The target is a class IV aminotransferase from Candidatus Roizmanbacteria, or possibly one domain of it: MLYLNHHRHILEGTTSNFFTVIGGTLITPKGGILLGITRGVVIELAKKLIIPIIETDLLYSQIPLFDEAFITASNKEVMPVVEIDDQIVGNGKVGRITKRLMSAYTLLR

The starting binder is an 80-residue miniprotein: MRVTFSFEDGDDPLFEFEFSASSDDPEEVYEEMLDAVEEYVENSDGGLSAEQLEYLIAMIRVIVKLLKTDDSLSVRVILN

In silico complex, binder last:
């Protein structure tokens, strides 16, 4: 459940923020109405884990580039995304960086 | 192809600049972008650590991939 703006940018879900991993770099959209607290926590965790992070808007047409994906929500964990519509993300399995962030987030709770 | 870079350390802005590619060749764009970012970082206070350089290389490679499908980006780079 991802929102697209009129330029077909991936924004976020109705109750969640979107993240992807491309080439070992964590990416989350800059734009969006809802910047959740959990999104901020995940960004801080990635900094502590020395995972490169950029914030930039993502296009729907860029999904084939995604090696991993996950979503966050204010009262939810890091939730892996292995398929978007009819497109498999990466190899269709939960990615390594996603697992590291899931584990780090669980230790904070 | 244009990229507006905003480099930050946590909530502290470090610097911003715009990059405009002079080529359509992805490898040339990568080298130009890396040179531009390195020049800006070297002209700011402090140099690059080996870890920060690896960060920049990884990020620039991804940004070049994204530019193939979107000819302008506004990117916030979060340094560690």
């Amino acid at each position: 459940m991802l929102y697209l703006n009129h330029h077909r940018h991936i924004l976020e879900g109705t109750t969640s923020n979107f993240f992807t991993v491309i080439g070992g770099t964590l990416i989350t959209p800059k734009g969006g109405i809802l910047l959740g607290i959990t999104r901020g926590v995940v960004i801080e965790l990635a900094k502590k884990l020395i995972i490169p992070i950029i914030e930039t808007d993502l296009l729907y047409s860029q999904i084939p580039l995604f090696d991993e994906a996950f979503i966050t929500a204010s009262n939810k964990e890091v939730m892996p995304v292995v398929e978007i519509d009819d497109q498999i993300v990466g190899n269709g399995k939960v990615g390594r960086i996603t697992k590291r962030l899931m584990s780090a987030y669980t230790l904070l709770r | 192809m244009r990229v507006t870079f905003s480099f930050e350390d946590g909530d502290d802005p470090l610097f911003e600049f715009e990059f405009s590619a002079s080529s359509d060749d992805p490898e040339e764009v990568y080298e130009e972008m890396l040179d531009a970012v390195e020049e800006y970082v070297e002209n700011s206070d402090g140099g690059l650590s080996a870890e920060q350089l690896e960060y920049l290389i990884a990020m620039i490679r991804v940004i070049v991939k994204l530019l193939k499908t979107d000819d302008s980006l506004s990117v916030r780079v979060i340094l560690n």

The site centres on a target strand running from Ile53 to Thr56, with Ile22, Ile50 and Pro52 offering hydrophobic surface nearby and Lys30, Lys47 and Gln62 supplying polar groups. The binder's third strand pairs with this strand through the backbones of Arg76 and Ile78. Its second helix lies alongside, reaching from target Ile50 to target Gln62.

All structures and changes in binding described here come from computation, with nothing measured. Each mutant is compared with the parent sequence, the best design up to that point. Residues belong to the binder unless marked as the target's.

## Mutant 1

This mutant has glutamine in place of Glu51, asparagine in place of Tyr55 and leucine in place of Ile78; predicted binding improves. Gln51 still rests on target Ile50, and the smaller Asn55 leaves that residue but keeps target Pro52. Leu78 preserves the strand pairing. The contacts do not explain the gain, but all three substitutions enter the parent sequence.

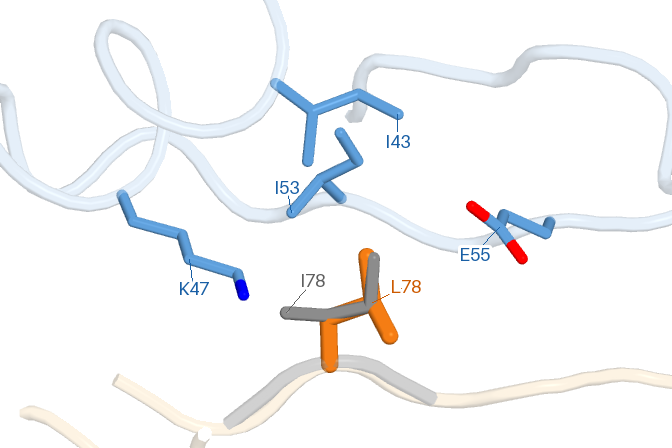
Leucine in place of Ile78 near target Ile43, Lys47, Ile53 and Glu55, with old side chains gray, new ones orange and target residues blue. Only one of the repeated predictions is pictured each time, with dashes for its possible hydrogen bonds; the text counts only contacts that most of the models share.

## Mutant 2

Tryptophan in place of both Met59 and Arg76, leucine in place of Ile63 and glutamine in place of Val75 greatly loosen predicted binding. No reliable complex emerges. Tryptophan cannot reproduce Arg76's salt bridge to target Glu55, and glutamine puts a polar group where Val75 meets target Ile54. Either could contribute.

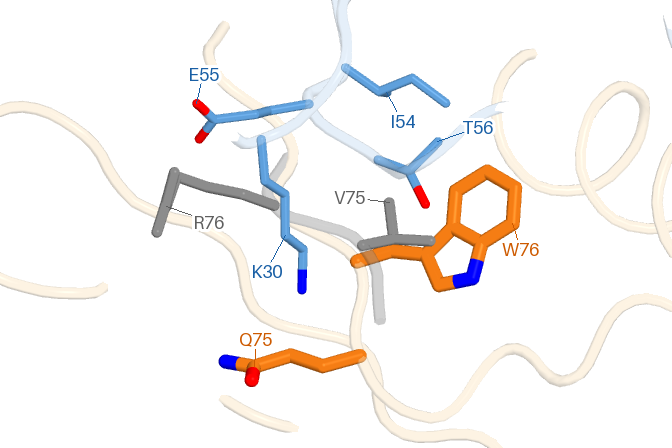
Tryptophan in place of Arg76 and glutamine in place of Val75, with target Lys30, Ile54, Glu55 and Thr56.

## Mutant 3

Asparagine in place of Thr4, arginine in place of Asp24 and isoleucine in place of both Ala58 and Leu73 impair modelled binding. Ile58 gains packing against target Pro52, Ile73 only grazes target Thr56, and positions 4 and 24 make no lasting contact. Nothing here clearly explains the loss.

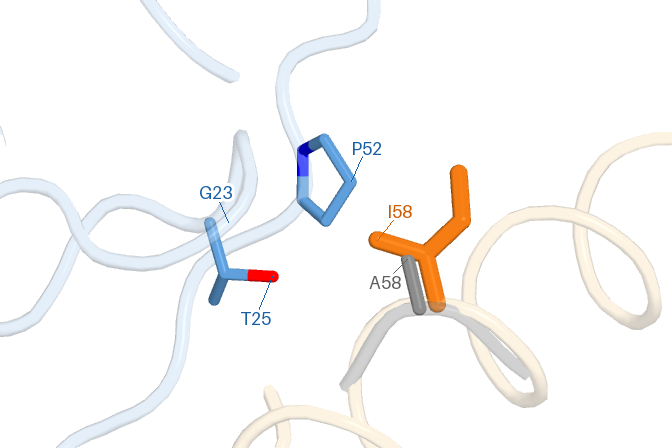
Isoleucine in place of Ala58, with target Gly23, Thr25 and Pro52.

## Mutant 4

With glutamate in place of Ser6, isoleucine in place of Ala58 and alanine in place of both Met59 and Val62, the predicted outcome is an improvement. Ala59 gives up methionine's packing on target Pro52, Ile53 and Ile54, while Ala62 still touches target Ile22. Ile58 packs against target Pro52, and its backbone hydrogen-bonds to target Thr25. Leu66 now reaches target Ile22 and Leu58, suggesting that smaller side chains let the helix settle closer. Glu6 has no stable partner here. This becomes the parent sequence.

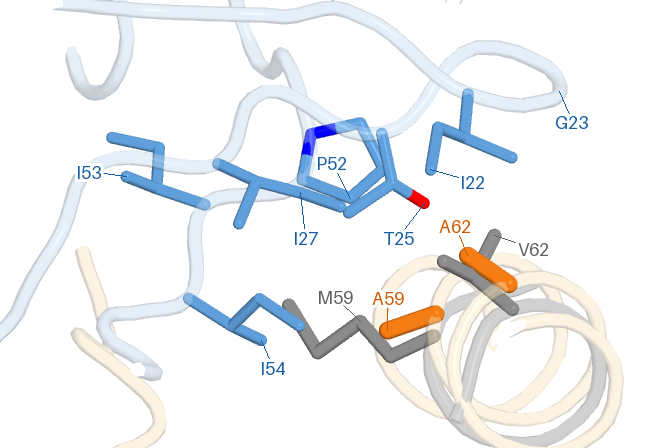
Alanine in place of Val62 and Met59, with target Ile22, Thr25, Pro52 and Ile54.

## Mutant 5

Glycine in place of Leu66, asparagine in place of Asp70 and isoleucine in place of both Leu78 and Leu79 give a far worse predicted binder, with no dependable placement on the target. Glycine is the likeliest culprit, since it removes leucine's packing against target Ile22, Leu58 and Gln62 and tends to destabilize helices.

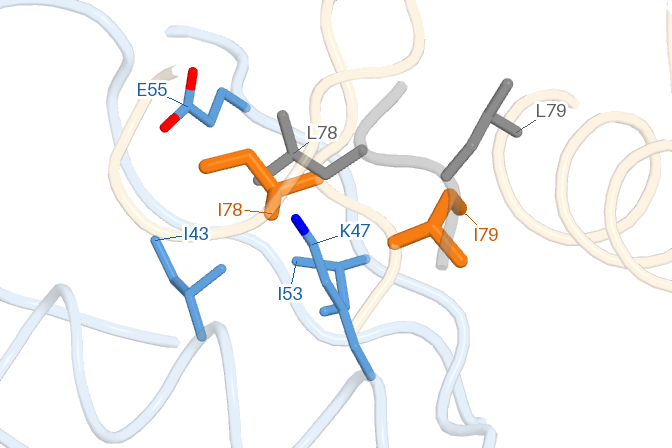
Isoleucine in place of Leu78 and Leu79, overlaid on the parent's pose near target Ile43, Lys47, Ile53 and Glu55.

## Mutant 6

For glycine in place of Asp70, aspartate in place of Ser74, glutamate in place of Arg76 and alanine in place of Val77, predicted affinity falls sharply. The model cannot settle on a complex. Glu76 would face target Glu55, plausibly turning a salt bridge into repulsion right at the paired strands.

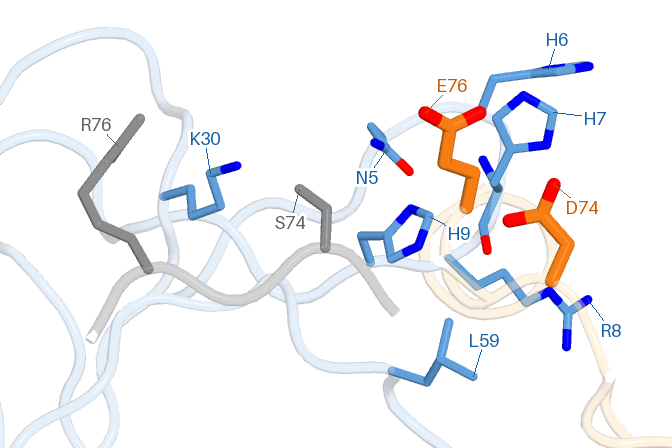
Glutamate in place of Arg76 and aspartate in place of Ser74, overlaid on the parent's pose, with target His7, Arg8, Lys30 and Leu59.

## Mutant 7

This mutant has leucine in place of Ile58, glutamate in place of Ala62, threonine in place of Val75 and phenylalanine in place of Arg76; computed binding deteriorates badly. Its position on the target is uncertain. The salt bridge to target Glu55 is again impossible, and Glu62 would bring a charge against hydrophobic target Ile22.

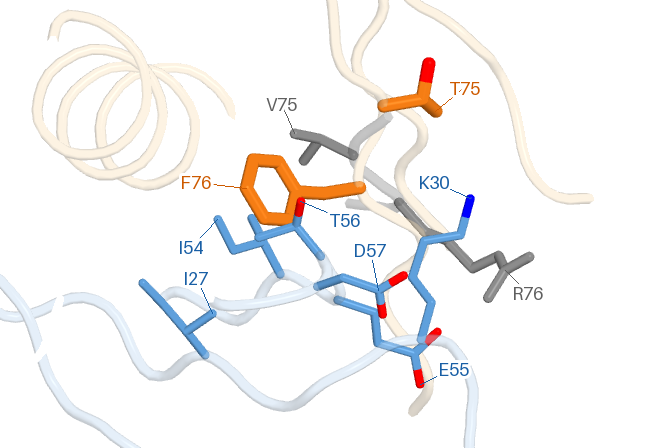
Phenylalanine in place of Arg76 and threonine in place of Val75, overlaid on the parent's pose near target Lys30, Ile54, Glu55 and Thr56.

## Mutant 8

Valine in place of Gly46, lysine in place of Ile57, asparagine in place of Asp70 and aspartate in place of Ser74 tighten predicted binding. Asp74 turns serine's hydrogen bond with target Lys30 into a salt bridge, Asn70 keeps the contact with target Leu59, and positions 46 and 57 stay off the interface. Elsewhere, Asn55 gains a hydrogen bond to the backbone of target Ile50 and Ile58 reaches target Gly24, although Leu66 loses target Leu58. The credit cannot be divided, and all four substitutions join the parent sequence.

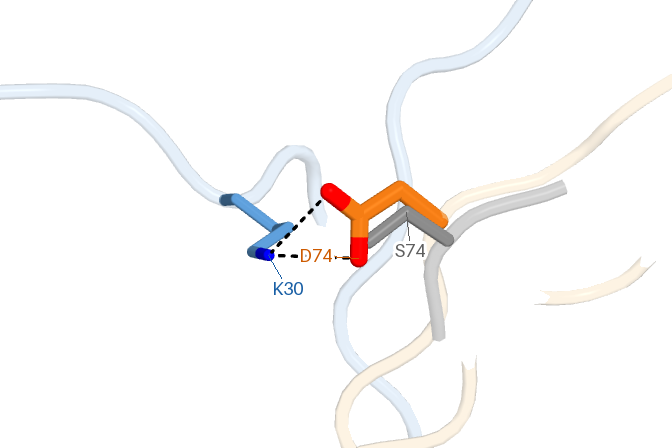
Aspartate in place of Ser74, with target Lys30.

## Mutant 9

Isoleucine in place of Ala21, alanine in place of Asp35 and valine in place of Thr69 weaken modelled binding. Only position 69 starts with a steady target contact. Valine resembles threonine in shape but lacks its hydroxyl, so the hydrogen bond to target Gln62 disappears, which probably contributes.

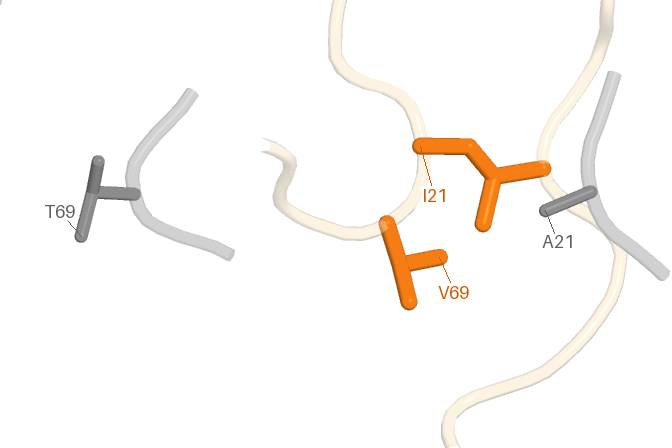
Valine in place of Thr69 and isoleucine in place of Ala21, with the old binder overlaid on the new pose and no target residue close enough to draw.

## Mutant 10

With valine in place of Glu6, arginine in place of Leu66 and isoleucine in place of Leu73, the predicted outcome is a large loss. In the current parent, Glu6 forms a salt bridge with target Lys30, which valine cannot make. Arg66 keeps target Ile22 and hydrogen-bonds to the backbone of target Asp57, but abandons target Gln62. Asn55 also loses its hydrogen bond, suggesting that the helix shifts.

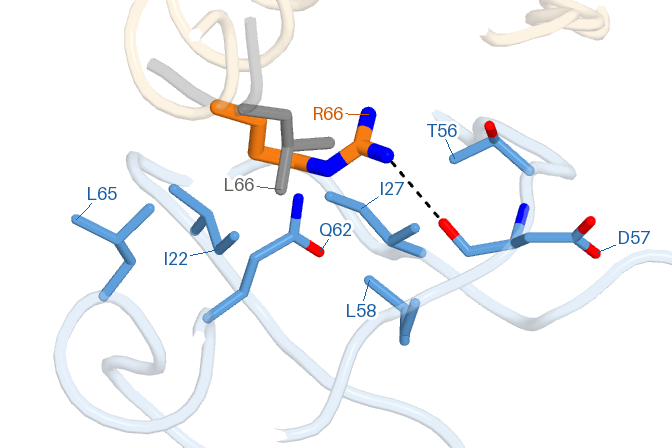
Arginine in place of Leu66, with target Ile22, Asp57, Leu58 and Gln62.

## Mutant 11

Tyrosine in place of Glu6, glycine in place of Ala59, isoleucine in place of Lys65 and valine in place of Thr69 make a worse predicted binder. Ile65 packs against target Ile22 and Leu65, and Val69 against target Ser61, Gln62 and Leu65. That extra packing apparently cannot offset the lost polar links at positions 6, 55 and 69, or a glycine within the helix.

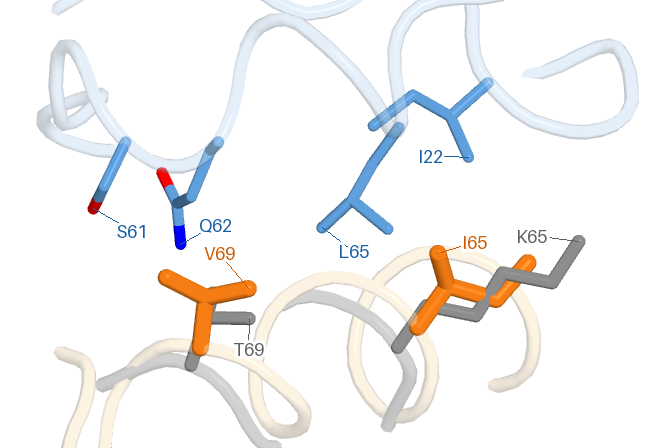
Valine in place of Thr69 and isoleucine in place of Lys65, with target Ile22, Ser61, Gln62 and Leu65.

## Mutant 12

For asparagine in place of Leu66, glutamine in place of Val75, tyrosine in place of Leu78 and glutamate in place of Asn80, expected affinity drops steeply. No trustworthy arrangement is found. Side chains that pack against target Ile22, Ile54 and Ile53 become polar or bulkier all at once, so the cause cannot be narrowed down.

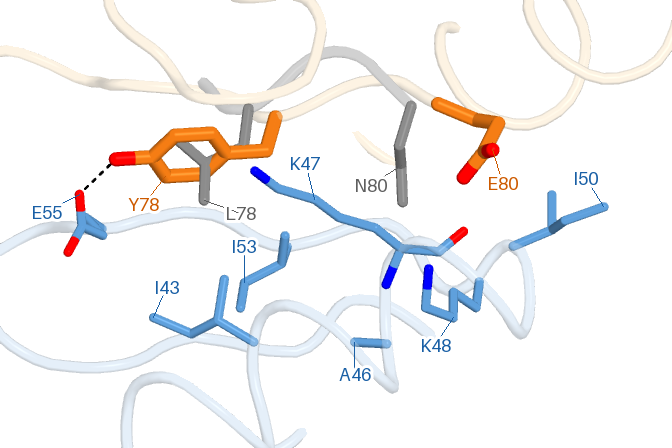
Tyrosine in place of Leu78 and glutamate in place of Asn80, with target Ile43, Lys47, Ile53 and Glu55.

## Mutant 13

This mutant has arginine in place of Gln51, leucine in place of Asn55, valine in place of Ala62 and isoleucine in place of Val75; predicted binding deteriorates. Leu55 packs against target Ile50 but cannot hydrogen-bond to it. Val62 adds contact with target Gly23, while Ile58 loses target Gly24 and Thr25, and Ile63 loses target Ile54. The added bulk may prop the helix away.

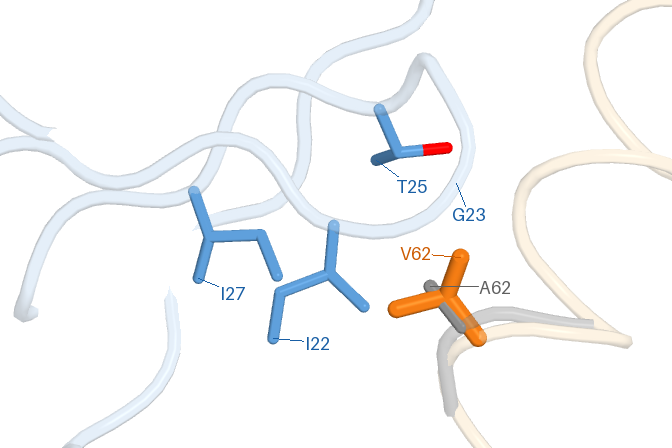
Valine in place of Ala62, with target Ile22, Gly23, Thr25 and Ile27.

## Mutant 14

Glycine in place of both Asp11 and Asn70, with serine in place of Asp74, leaves predicted binding about the same. Gly70 loses target Leu59, and Ser74 returns to a hydrogen bond with target Lys30. Neither that packing nor the salt bridge at 74 seems essential, a caution against crediting Asp74 for mutant 8. The parent sequence stays.

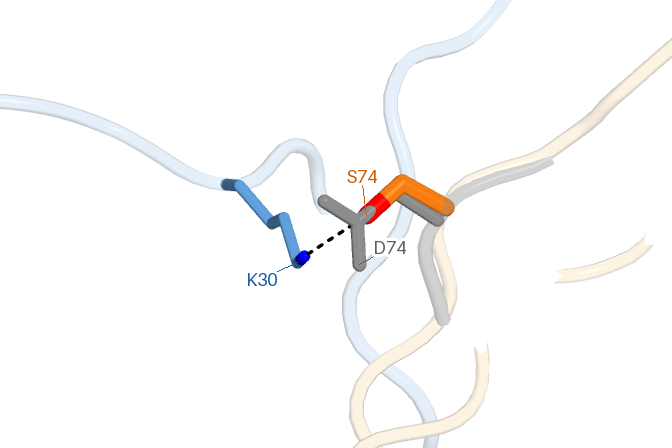
Serine in place of Asp74, with target Lys30.

## Mutant 15

Phenylalanine in place of Asn55, glutamate in place of Ala62, asparagine in place of Thr69 and serine in place of Asn80 severely impair modelled binding. Hydrogen bonds to target Ile50, Gln62 and Ile51 vanish at positions 55, 69 and 80, respectively. Glu62 sits against target Ile22 and Thr25 while Ile58 and Leu66 lose contacts, again suggesting crowding under the helix.

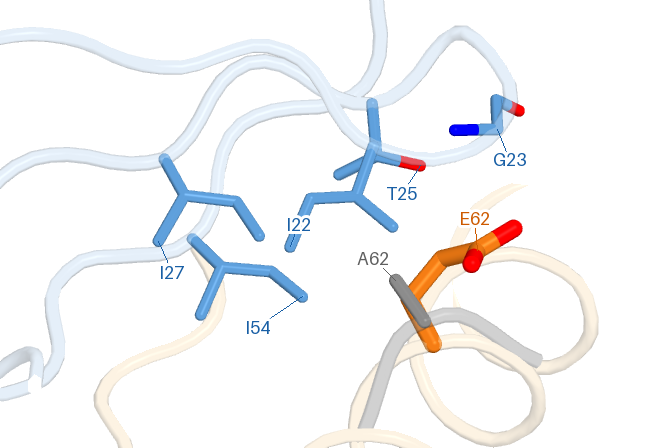
Glutamate in place of Ala62, with target Ile22, Thr25, Ile27 and Ile54.

## Mutant 16

With tryptophan in place of both Glu6 and Asn80, and valine in place of Leu66, the computed outcome is a large loss. Val66 keeps its backbone hydrogen bond to target Gln62 but seems too short to pack there or on target Ile22. The tryptophans forfeit the salt bridge to target Lys30 and the hydrogen bond to target Ile51.

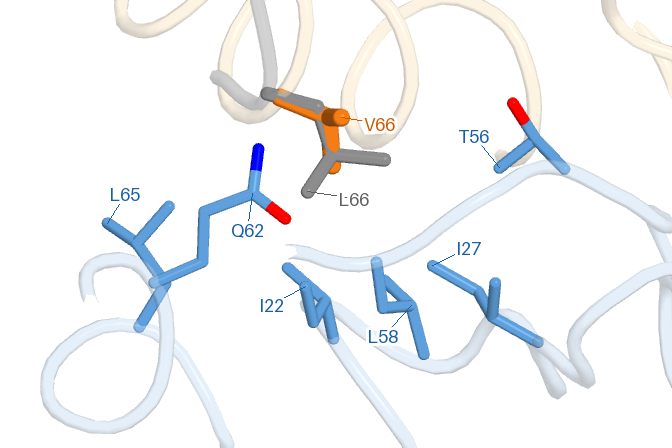
Valine in place of Leu66, with target Ile22, Leu58, Gln62 and Leu65.

## Mutant 17

Valine in place of both Phe7 and Thr69, arginine in place of Ala36 and aspartate in place of Asn55 yield a worse predicted binder. Asp55 keeps target Pro52 but lacks the amide that can donate a hydrogen bond to the backbone of target Ile50. Val69 loses target Gln62, and Glu6's salt bridge also goes.

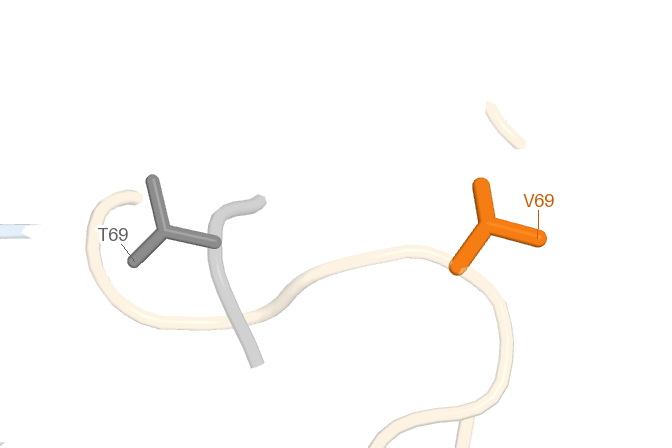
Valine in place of Thr69, with the old binder overlaid on the new pose and no target residue near enough to show.

## Mutant 18

For tyrosine in place of both Asn55 and Asn70, arginine in place of Ala62 and phenylalanine in place of Val77, predicted affinity decreases greatly. No credible complex forms in the model. Every substitution adds bulk at the interface, and arginine seems especially hard to fit where alanine meets target Ile22 and Thr25.

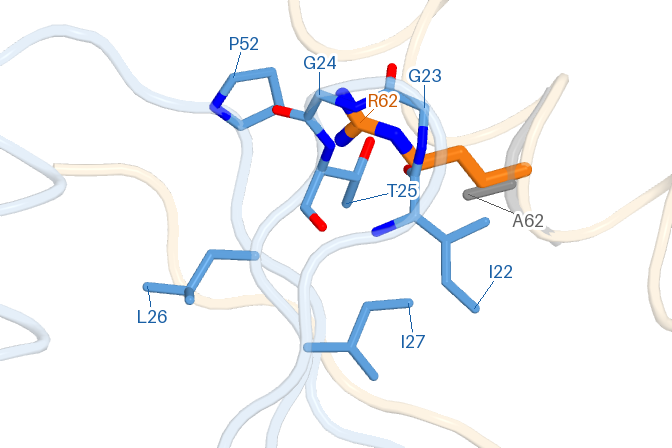
Arginine in place of Ala62, overlaid on the parent's pose near target Ile22, Gly23, Thr25 and Pro52.

## The final design and the site

The best design is mutant 8, which also carries the substitutions of mutants 1 and 4. Its interface is modelled with confidence, and it is predicted to bind far better than the starting binder.

Its sequence is: MRVTFEFEDGDDPLFEFEFSASSDDPEEVYEEMLDAVEEYVENSDVGLSAQQLENLKIAIRAIVKLLKTNDSLDVRVLLN

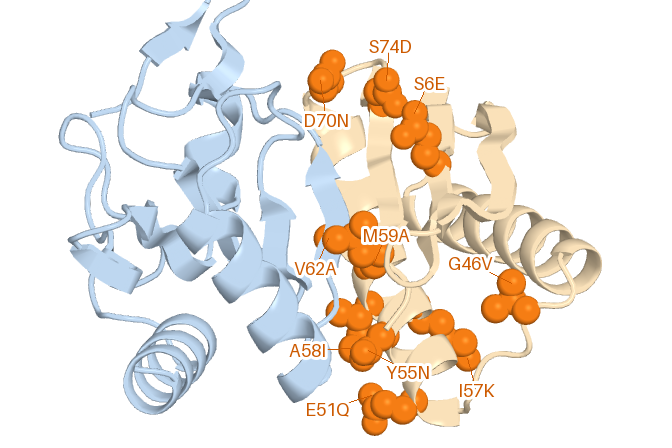
The whole final complex, with the target pale blue, the binder pale orange and side chains that differ from the start as orange spheres.

Because substitutions always come in groups, preferences at single positions are inferences. Along the strand, the predictions favor backbone pairing with target Ile53 and Glu55, arginine at 76 to meet the glutamate, and compact hydrophobic residues such as Val75, Val77 and Leu78. Along the helix, they favor alanine at 59 and 62, with Ile58 on target Pro52 and Leu66 on target Ile22 and Gln62.

Around that core they favor well-placed polar groups: Asn55 and Asn80 for the target backbone at Ile50 and Ile51, Thr69 for target Gln62, and Glu6 for target Lys30. Positions 70 and 74 appear more forgiving. The changes to avoid are bulk or charge at 62, polar residues at 75, replacing Leu66 or Arg76, and trading the hydrogen bonds at 55, 69 and 80 for hydrophobic contact.